An antibody Fv on a bacterial acylphosphatase, one variant at a time

The surface this antibody covers is rich in arginine. Glycine-rich loops, short helices and strands meet there, and an exposed tryptophan sits among the positive charges. The target is an acylphosphatase from Eubacteriales, one of a family of small enzymes that hydrolyse acyl phosphates. Every structure and outcome here is computed, not measured: the changes in binding come from how a structure prediction model scores each variant's interface.

Target: MIRKHLYVMGRVQGVGFRFFAQRQAAAFHLSGYVQNLDNGMVELEIQGEPEDIEKFLLAVSRGTTWIQPERIWQEDMPVTPESGFYRKG

Starting Fv: VH: QVQLVQSGAEVKKPGASVKVSCKASGYTFTKNFTQWVRQAPGQGLEWMGEIDTRYGDTEYTENFKDRVTMTRDTSTSTVYMELSSLRSEDTAVYYCARPPTELDDPAFKMVWGQGTLVTVSS VL: DIQMTQSPSSLSASVGDRVTITCGASENIDDDLNWYQQKPGKAPKLLIYGADYLEDGVPSRFSGSGSGTDFTLTISSLQPEDFATYYCQNLYDDVITFGQGTKVEIK

This is the structural model for those sequences.
Amino acid sequence: MIRKHLYVMGRVQGVGFRFFAQRQAAAFHLSGYVQNLDNGMVELEIQGEPEDIEKFLLAVSRGTTWIQPERIWQEDMPVTPESGFYRKG
Amino acid sequence: QVQLVQSGAEVKKPGASVKVSCKASGYTFTKNFTQWVRQAPGQGLEWMGEIDTRYGDTEYTENFKDRVTMTRDTSTSTVYMELSSLRSEDTAVYYCARPPTELDDPAFKMVWGQGTLVTVSS
Amino acid sequence: DIQMTQSPSSLSASVGDRVTITCGASENIDDDLNWYQQKPGKAPKLLIYGADYLEDGVPSRFSGSGSGTDFTLTISSLQPEDFATYYCQNLYDDVITFGQGTKVEIK
């Protein structure tokens, strides 16, 4: 069980990203949140097994027709008791 | 320079299949998804699905998932959409499209193919 | 699937008029909505993505607004080249859906 803090840059707001992130988190059994930031980035925290987090990161990096991530910044952070994956804001 | 060129019009009988091609030029083919949208005469737009041209992964709308197959050939920068078990209501213009990209990309604007009329009649 | 309902289905307007077109979603779709313009015999043209981001090269008389379930496309001063059919497109689902279209005709 690990937790990561992410910032995703690119065409990631207004393109279905938060729904996509929720779907991927559910599929990979991750908890955490996703949030649009005023500067155009999307912020996430994701928590779960390392291999499931890797699958999530791969899915995010691939995107969709409209979701076009250019760069993902990530940093490890402490785990916390949490269930579910929520949209913040 | 940046364009999607589709194959020519097709006339098919009910029950047949059609395979429409969409050749990309002027941009990095494997960097972007390609989507397919159709439009029956006098009707609105209907999204059919998309293909990740890098990895070949597809997503199809529920209405088409049992009859549509999208593929790509990275060596020719071409996407294919095949629709099987054709019915008269499949008569439509079929469009391929690539979404907008980054503003610093010379191919940043959304690109549509010219459309392919598929007519299904007995 | 999320249903997208445009209103009106058609309208008649004069050059110079302010035109508003609405798109309603059956569920909250945040701001994940595009607007397109289509002229007869042509492929659609993207006008707006993300509810209010104007595509490069689109005239500033076009604007989008809204979030959640209610969205609006506005043409502040209708021009002769703006007579077309307009579609919204939902991006907040596994399956992307279009509204049924709004035809803007010359009065």

Prefixes H: and L: mark the antibody's heavy and light chains, numbered sequentially along each chain. Residues without a prefix belong to the target. At the start, the light chain places L:D30, L:D31 and L:D94 against R18, R23 and R87, while L:D32 hydrogen-bonds to the backbone of V15 and G16. The heavy chain covers R62 through W66 and reaches R11, Q68 and E70 with its third CDR loop (CDR-H3).

The first variant combines H:T53P in CDR-H2 with L:L91V in CDR-L3. H:T53 has no steady contact with the target, while L:L91 packs against V15 and W66. Predicted affinity is higher, and the pair carries forward. Valine keeps both of leucine's contacts and proline makes none, so the contacts do not explain the gain.

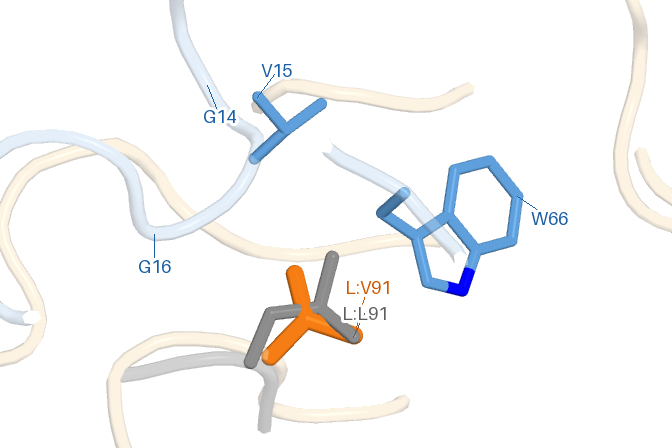
Close-up of L:L91V, with the old side chain in gray, the new one in orange and target residues G14, V15, G16 and W66 in blue. In every panel, a dashed line is a polar contact in that particular model; the text follows the consensus of the predictions, so the two can differ.

Next come H:N32F in CDR-H1 and H:K109A in CDR-H3. H:N32 only grazes Q68, and H:K109 has no steady contact. The pair is predicted to be beneficial and joins the parent sequence. Phenylalanine still only grazes Q68, alanine touches nothing steadily, and two contacts elsewhere disappear, so the source of the improvement stays unclear.

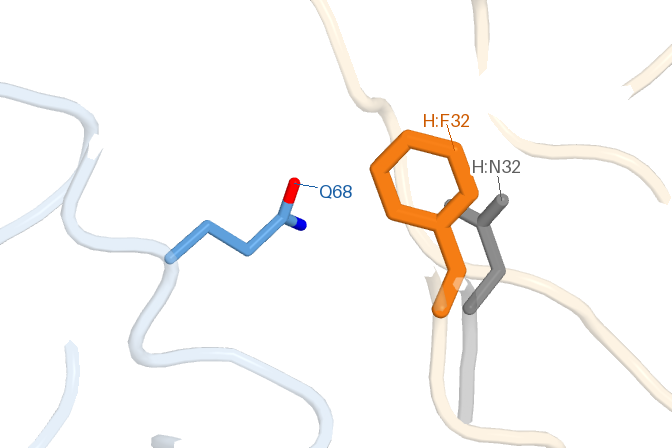
Close-up of H:N32F beside target residue Q68.

The next variant pairs H:P99S in CDR-H3 with L:D32S in CDR-L1. H:P99 packs on T65. L:D32 lies against G14 and G16 and hydrogen-bonds to the backbone of V15 and G16. Predicted binding is much weaker, and the parent sequence stands. The model no longer settles on a definite placement, so there are no new contacts to read. Serine is smaller than either old residue and lacks aspartate's charge, which may leave both spots poorly filled.

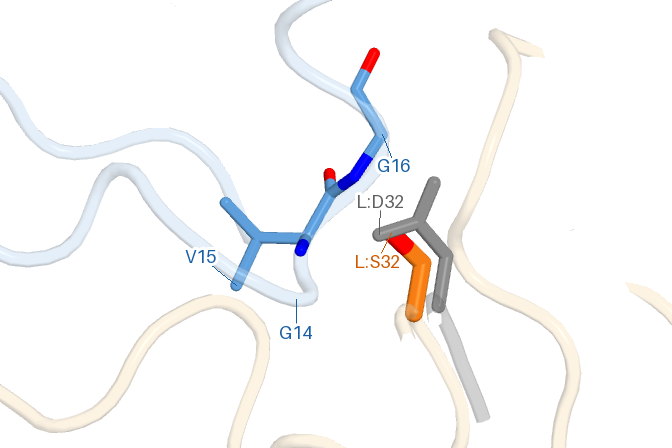
Close-up of L:D32S, with the variant laid onto the earlier design's pose, near target residues G14, V15 and G16.

H:E50T in CDR-H2 and H:L103T in CDR-H3 follow. H:E50 hydrogen-bonds to T65, including its backbone, and H:L103 brushes R11. This brings a large predicted loss, and neither replacement is kept. Again the model finds no reliable placement. Threonine is shorter than glutamate and uncharged, so it may fail to replace the hydrogen bonds to T65, though the change at H:103 could also contribute.

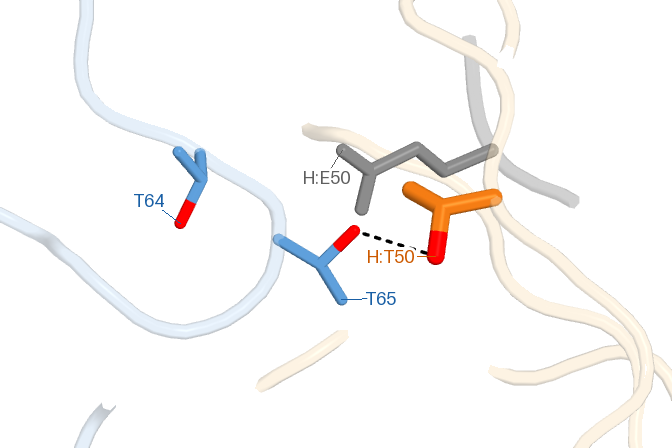
Close-up of H:E50T beside target residues T64 and T65.

On the light chain, L:L33R and L:D94Q are tried together. L:L33 sits at the edge of G14, and L:D94 forms a salt bridge with R23. Predicted binding is essentially unchanged, and the parent sequence is retained. L:R33 makes the same marginal contact, while L:Q94 packs on F20 and T64 instead of pairing with R23. The salt bridge from L:D31 to R18 also goes. The new packing may offset the lost charge pairing.

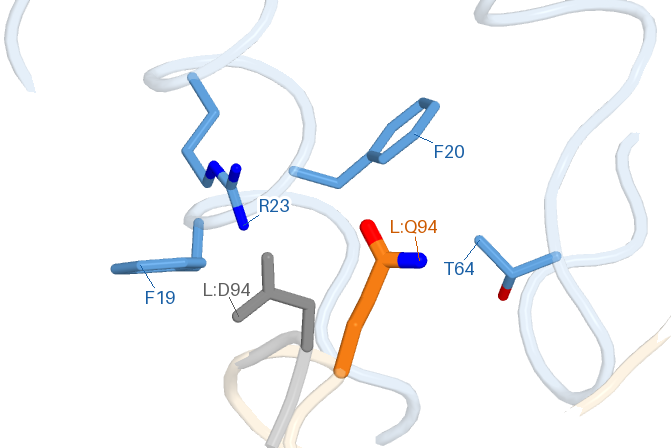
Close-up of L:D94Q among target residues F19, F20, R23 and T64.

The next pair is H:Y55W in CDR-H2 and H:T101H in CDR-H3. H:Y55 packs on R62, and H:T101 lightly touches R11, Q68 and E70. The variant is predicted to be neutral and is not carried forward. Tryptophan still packs on R62, and histidine makes the same light touches. One aromatic ring for another is a modest change, in keeping with the flat result.

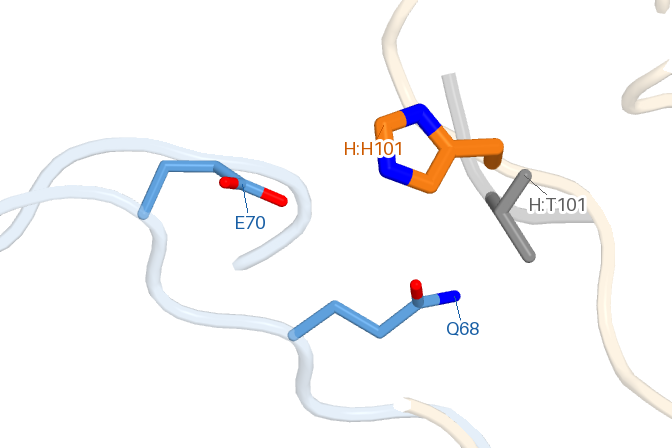
Close-up of H:T101H near target residues Q68 and E70.

L:Y49R, at a framework position, comes with L:D94N. L:Y49 packs on R11, and L:D94 holds its salt bridge with R23. Predicted affinity is lower, so both are dropped. L:R49 still packs on R11 but brings a second positive charge close to it, while L:N94 touches R23 without a salt bridge. Both changes make the charge match poorer, a likely reason for the loss, though their shares cannot be separated.

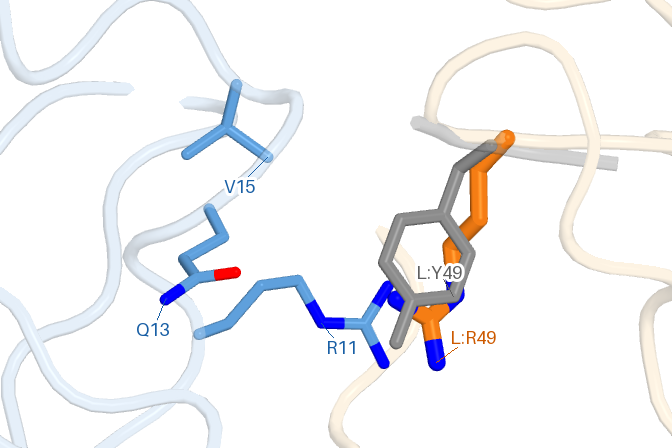
Close-up of L:Y49R near target residues R11, Q13 and V15.

Two CDR-H3 replacements follow, H:T101G and H:L103P. H:T101 makes only light contact with R11, Q68 and E70, and H:L103 brushes R11. Predicted binding is improved, and the pair enters the parent sequence. The backbone of H:G101 now hydrogen-bonds to R11, while H:P103 has no steady contact. The new hydrogen bond may help, and glycine and proline may also alter the loop's shape.

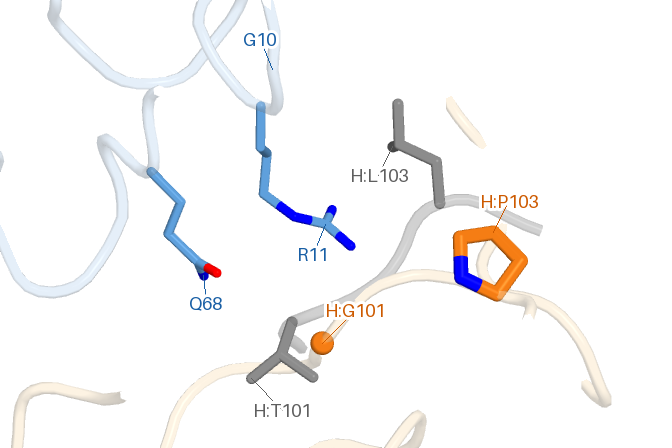
Close-up of H:T101G and H:L103P near target residues G10, R11 and Q68.

Three replacements arrive together: H:Y55D, H:E102L and L:Y49S. H:Y55 packs on R62. H:E102 lies against E70, negative beside negative. L:Y49 hydrogen-bonds to R11 and packs on R11 and V15. The model returns a further predicted gain, and all three are kept. H:D55 forms a salt bridge with R62, H:L102 packs on G10, and L:S49 keeps a hydrogen bond to R11. H:K31 also pairs with E70, although L:D30 loses its salt bridge with R18. Better charge matching plausibly contributes, but no single replacement can claim the credit.

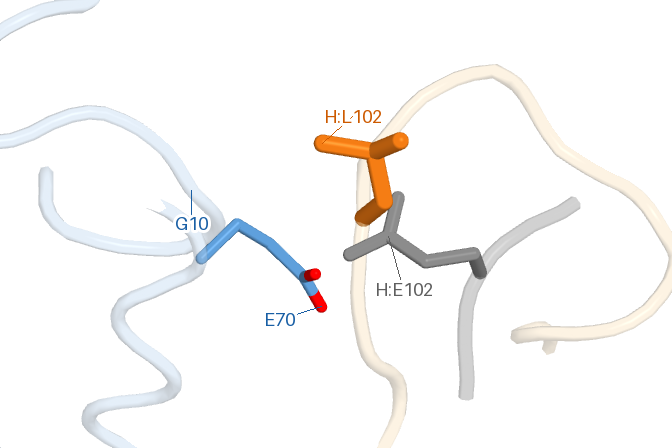
Close-up of H:E102L near target residues G10 and E70.

L:S49D and L:Y92W are next. L:S49 hydrogen-bonds to R11, and L:Y92 in CDR-L3 packs on F19. Together they are predicted to be deleterious, and the parent sequence stays. This is a surprise on paper, because L:D49 gains a salt bridge with R11 and L:W92 still packs on F19. Tryptophan's greater bulk may fit less well, but the contacts do not settle it.

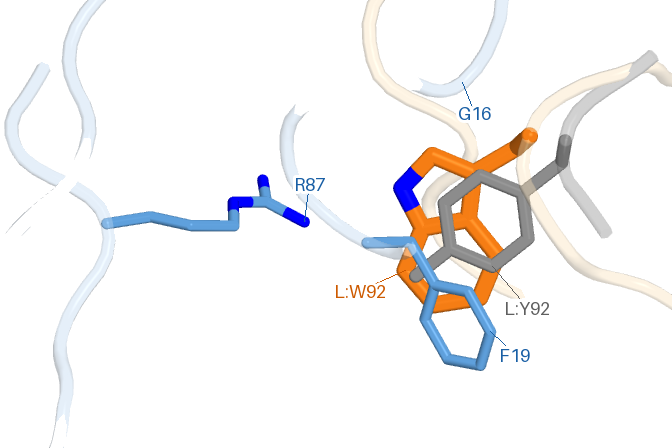
Close-up of L:Y92W near target residues G16, F19 and R87.

L:D30Q in CDR-L1 is combined with L:V91L, which restores the starting residue at that position. L:D30 forms a salt bridge with R87, and L:V91 packs on V15 and W66. Predicted binding is weaker, and neither is retained. L:Q30 packs on R18 but has no charge to pair with R87, while L:L91 keeps the same two contacts. The missing salt bridge is a reasonable suspect, though leucine's larger size could matter too.

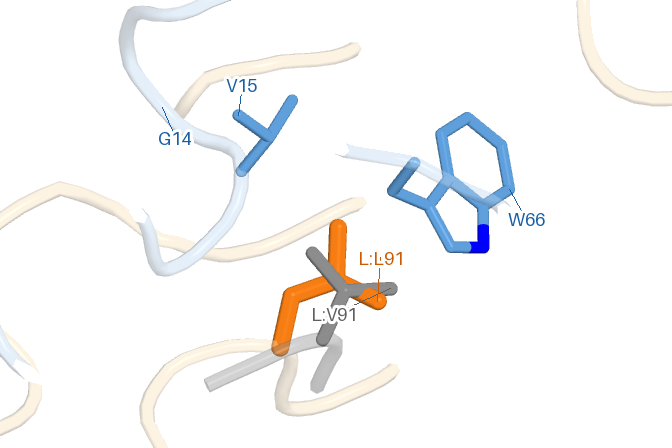
Close-up of L:V91L near target residues G14, V15 and W66.

The CDR-L1 pair L:N28R and L:D31N follows. L:N28 grazes R87, and L:D31 has a salt bridge with R18. The prediction is a loss, and the parent sequence is unchanged. L:R28 sets positive charge beside R87, and L:N31 keeps only a hydrogen bond to R18. Both changes work against an arginine-rich surface, which probably outweighs a new hydrogen bond from L:Y92 to R87.

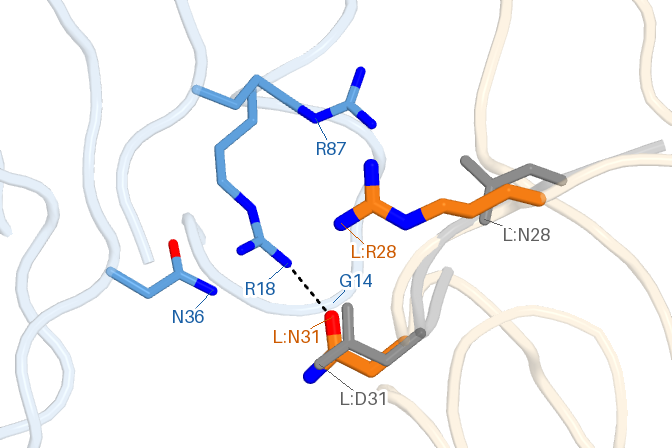
Close-up of L:N28R and L:D31N near target residues G14, R18, N36 and R87.

In CDR-H3, H:P99H is joined by H:L102K. H:P99 packs on T65 and W66, and H:L102 packs on G10. Predicted affinity falls sharply, and both are set aside. H:H99 does hydrogen-bond to the backbone of T65 and packs on T65 and Q68, but its contact with W66 is gone. H:K102 moves to E70. Swapping two nonpolar side chains for polar ones may cost more than the new contacts return.

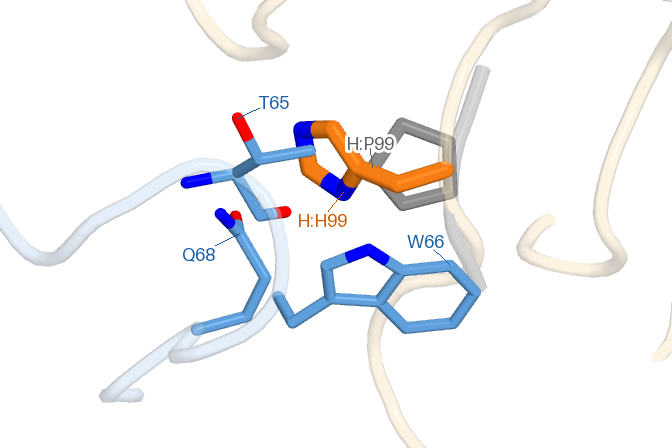
Close-up of H:P99H near target residues T65, W66 and Q68.

L:Q89Y and L:Y92K both fall in CDR-L3. L:Q89 skims W66, and L:Y92 packs on F19. The predicted loss is large, and the parent sequence holds. The model gives no dependable placement for this variant. Lysine lacks an aromatic ring to set against F19 and adds positive charge near R87, a plausible cause, with the bulkier L:Y89 as another.

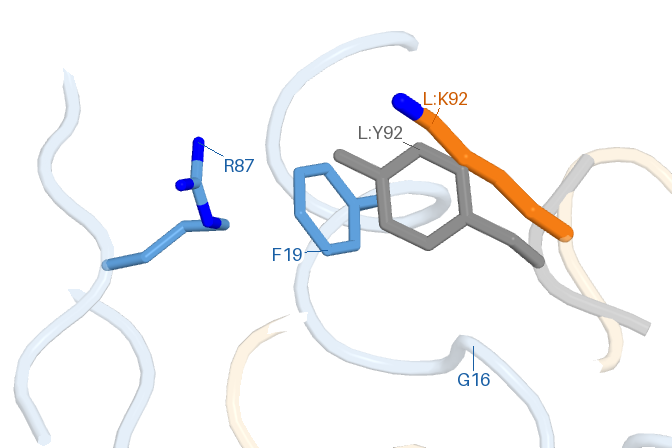
Close-up of L:Y92K near target residues G16, F19 and R87.

H:M110P in CDR-H3 is paired with L:Y92F. H:M110 packs on W66, and L:Y92 packs on F19. Predicted binding is far weaker, so neither goes forward. H:P110 has no steady contact, while L:F92 packs on both F19 and R87. Since phenylalanine keeps the aromatic contact, the lost packing on W66 is the likelier problem, but the pair does not prove it.

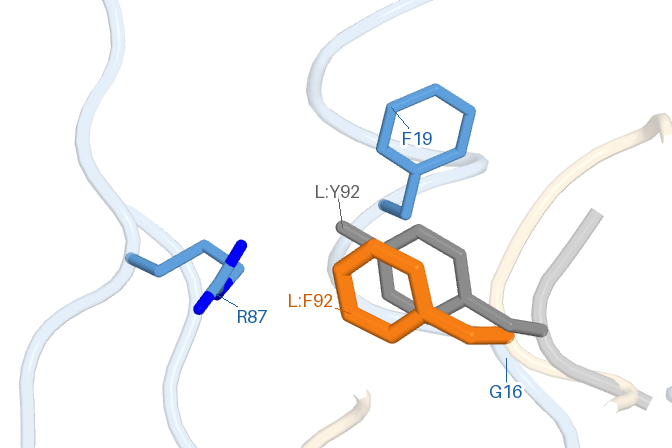
Close-up of L:Y92F near target residues G16, F19 and R87.

Three CDR-H2 replacements come together: H:D52S, H:R54K and H:D55W. H:D52 and H:D55 each form a salt bridge with R62. H:R54 packs on R62 and hydrogen-bonds to its backbone, despite the like charges. Predicted binding is about the same, and the parent sequence remains. H:S52 and H:K54 have no steady contact, and H:W55 packs on R62. That aromatic packing may compensate for some of the lost charge pairing.

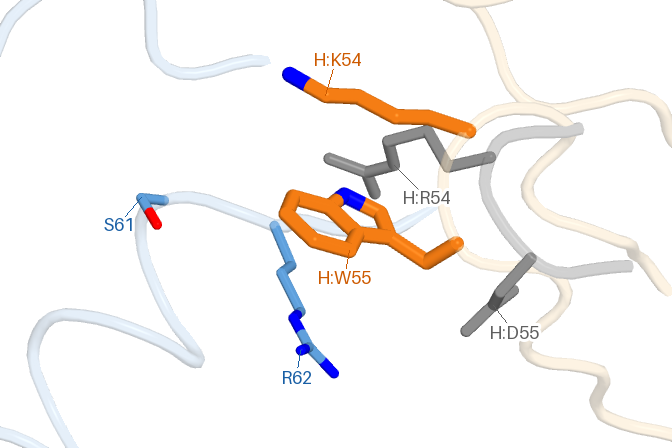
Close-up of H:R54K and H:D55W near target residues S61 and R62.

The last variant holds L:D31Y and L:S49Q. L:D31 has its salt bridge with R18, and L:S49 its hydrogen bond to R11. Predicted binding is much reduced, and the variant is rejected. No trustworthy placement emerges. Tyrosine cannot supply the negative charge that faces R18, and glutamine is bulkier than serine; either could be at fault.

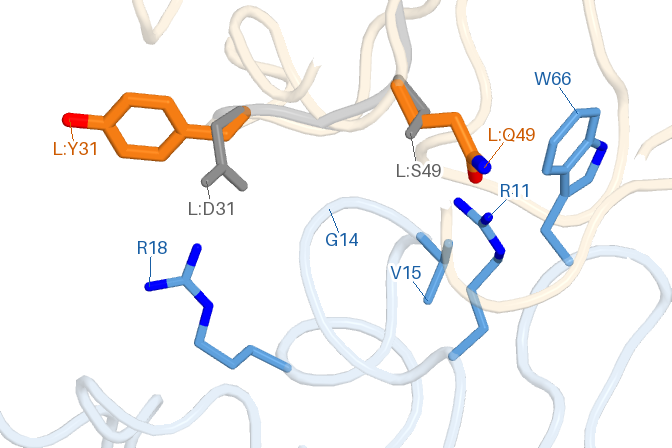
Close-up of L:D31Y and L:S49Q, with the variant laid onto the earlier design's pose, near target residues R11, G14, V15, R18 and W66.

The best design is therefore the parent sequence formed when H:Y55D, H:E102L and L:Y49S joined the earlier gains. Its predicted binding is far stronger than that of the starting Fv.

Final Fv: VH: QVQLVQSGAEVKKPGASVKVSCKASGYTFTKFFTQWVRQAPGQGLEWMGEIDPRDGDTEYTENFKDRVTMTRDTSTSTVYMELSSLRSEDTAVYYCARPPGLPDDPAFAMVWGQGTLVTVSS VL: DIQMTQSPSSLSASVGDRVTITCGASENIDDDLNWYQQKPGKAPKLLISGADYLEDGVPSRFSGSGSGTDFTLTISSLQPEDFATYYCQNVYDDVITFGQGTKVEIK

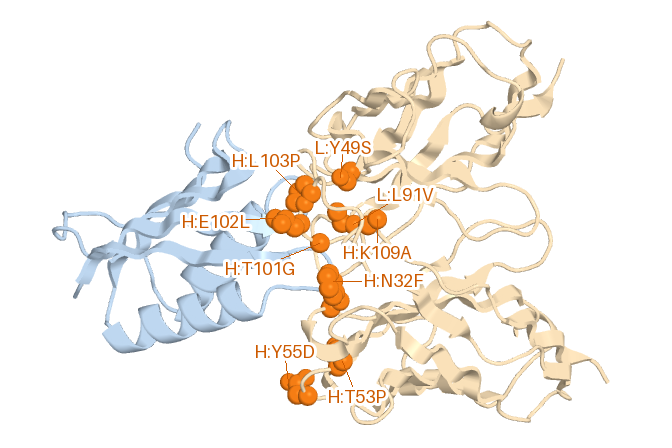
The whole final complex, with the target in pale blue, the binder in pale orange and the side chains that differ from the start as orange spheres.

What the predictions favor, above all, is negative charge facing the target's arginines. L:D30 pairs with R87, L:D31 with R18 and L:D94 with R23. Variants that neutralize L:30 or L:31 score worse, always alongside another change; L:94 is less strict, since glutamine there came out neutral in one pair. Around R62 the demand is looser still, because H:55 accepts aspartate or an aromatic residue. Charge is not enough by itself: at L:49 serine is in the best design, while variants with arginine, aspartate or glutamine all fall behind.

The other need is a close fit around the loops and W66. The predictions favor proline at H:99, methionine at H:110, valine at L:91 and tyrosine at L:92, the last against F19. At H:102 leucine belongs to the best design, whereas lysine appears in a much weaker one. H:E50 and L:D32, which hydrogen-bond to the T65 and V15–G16 stretches, look worth keeping, though each was tested only once and with a partner. Glycine at H:101 and proline at H:103 are favored as a pair. What to avoid is added positive charge near R11 or R87, loss of the acids facing R18 and R87, and polar replacements at H:99. Nearly all these lessons come from combined replacements, so they are best treated as leads to test singly.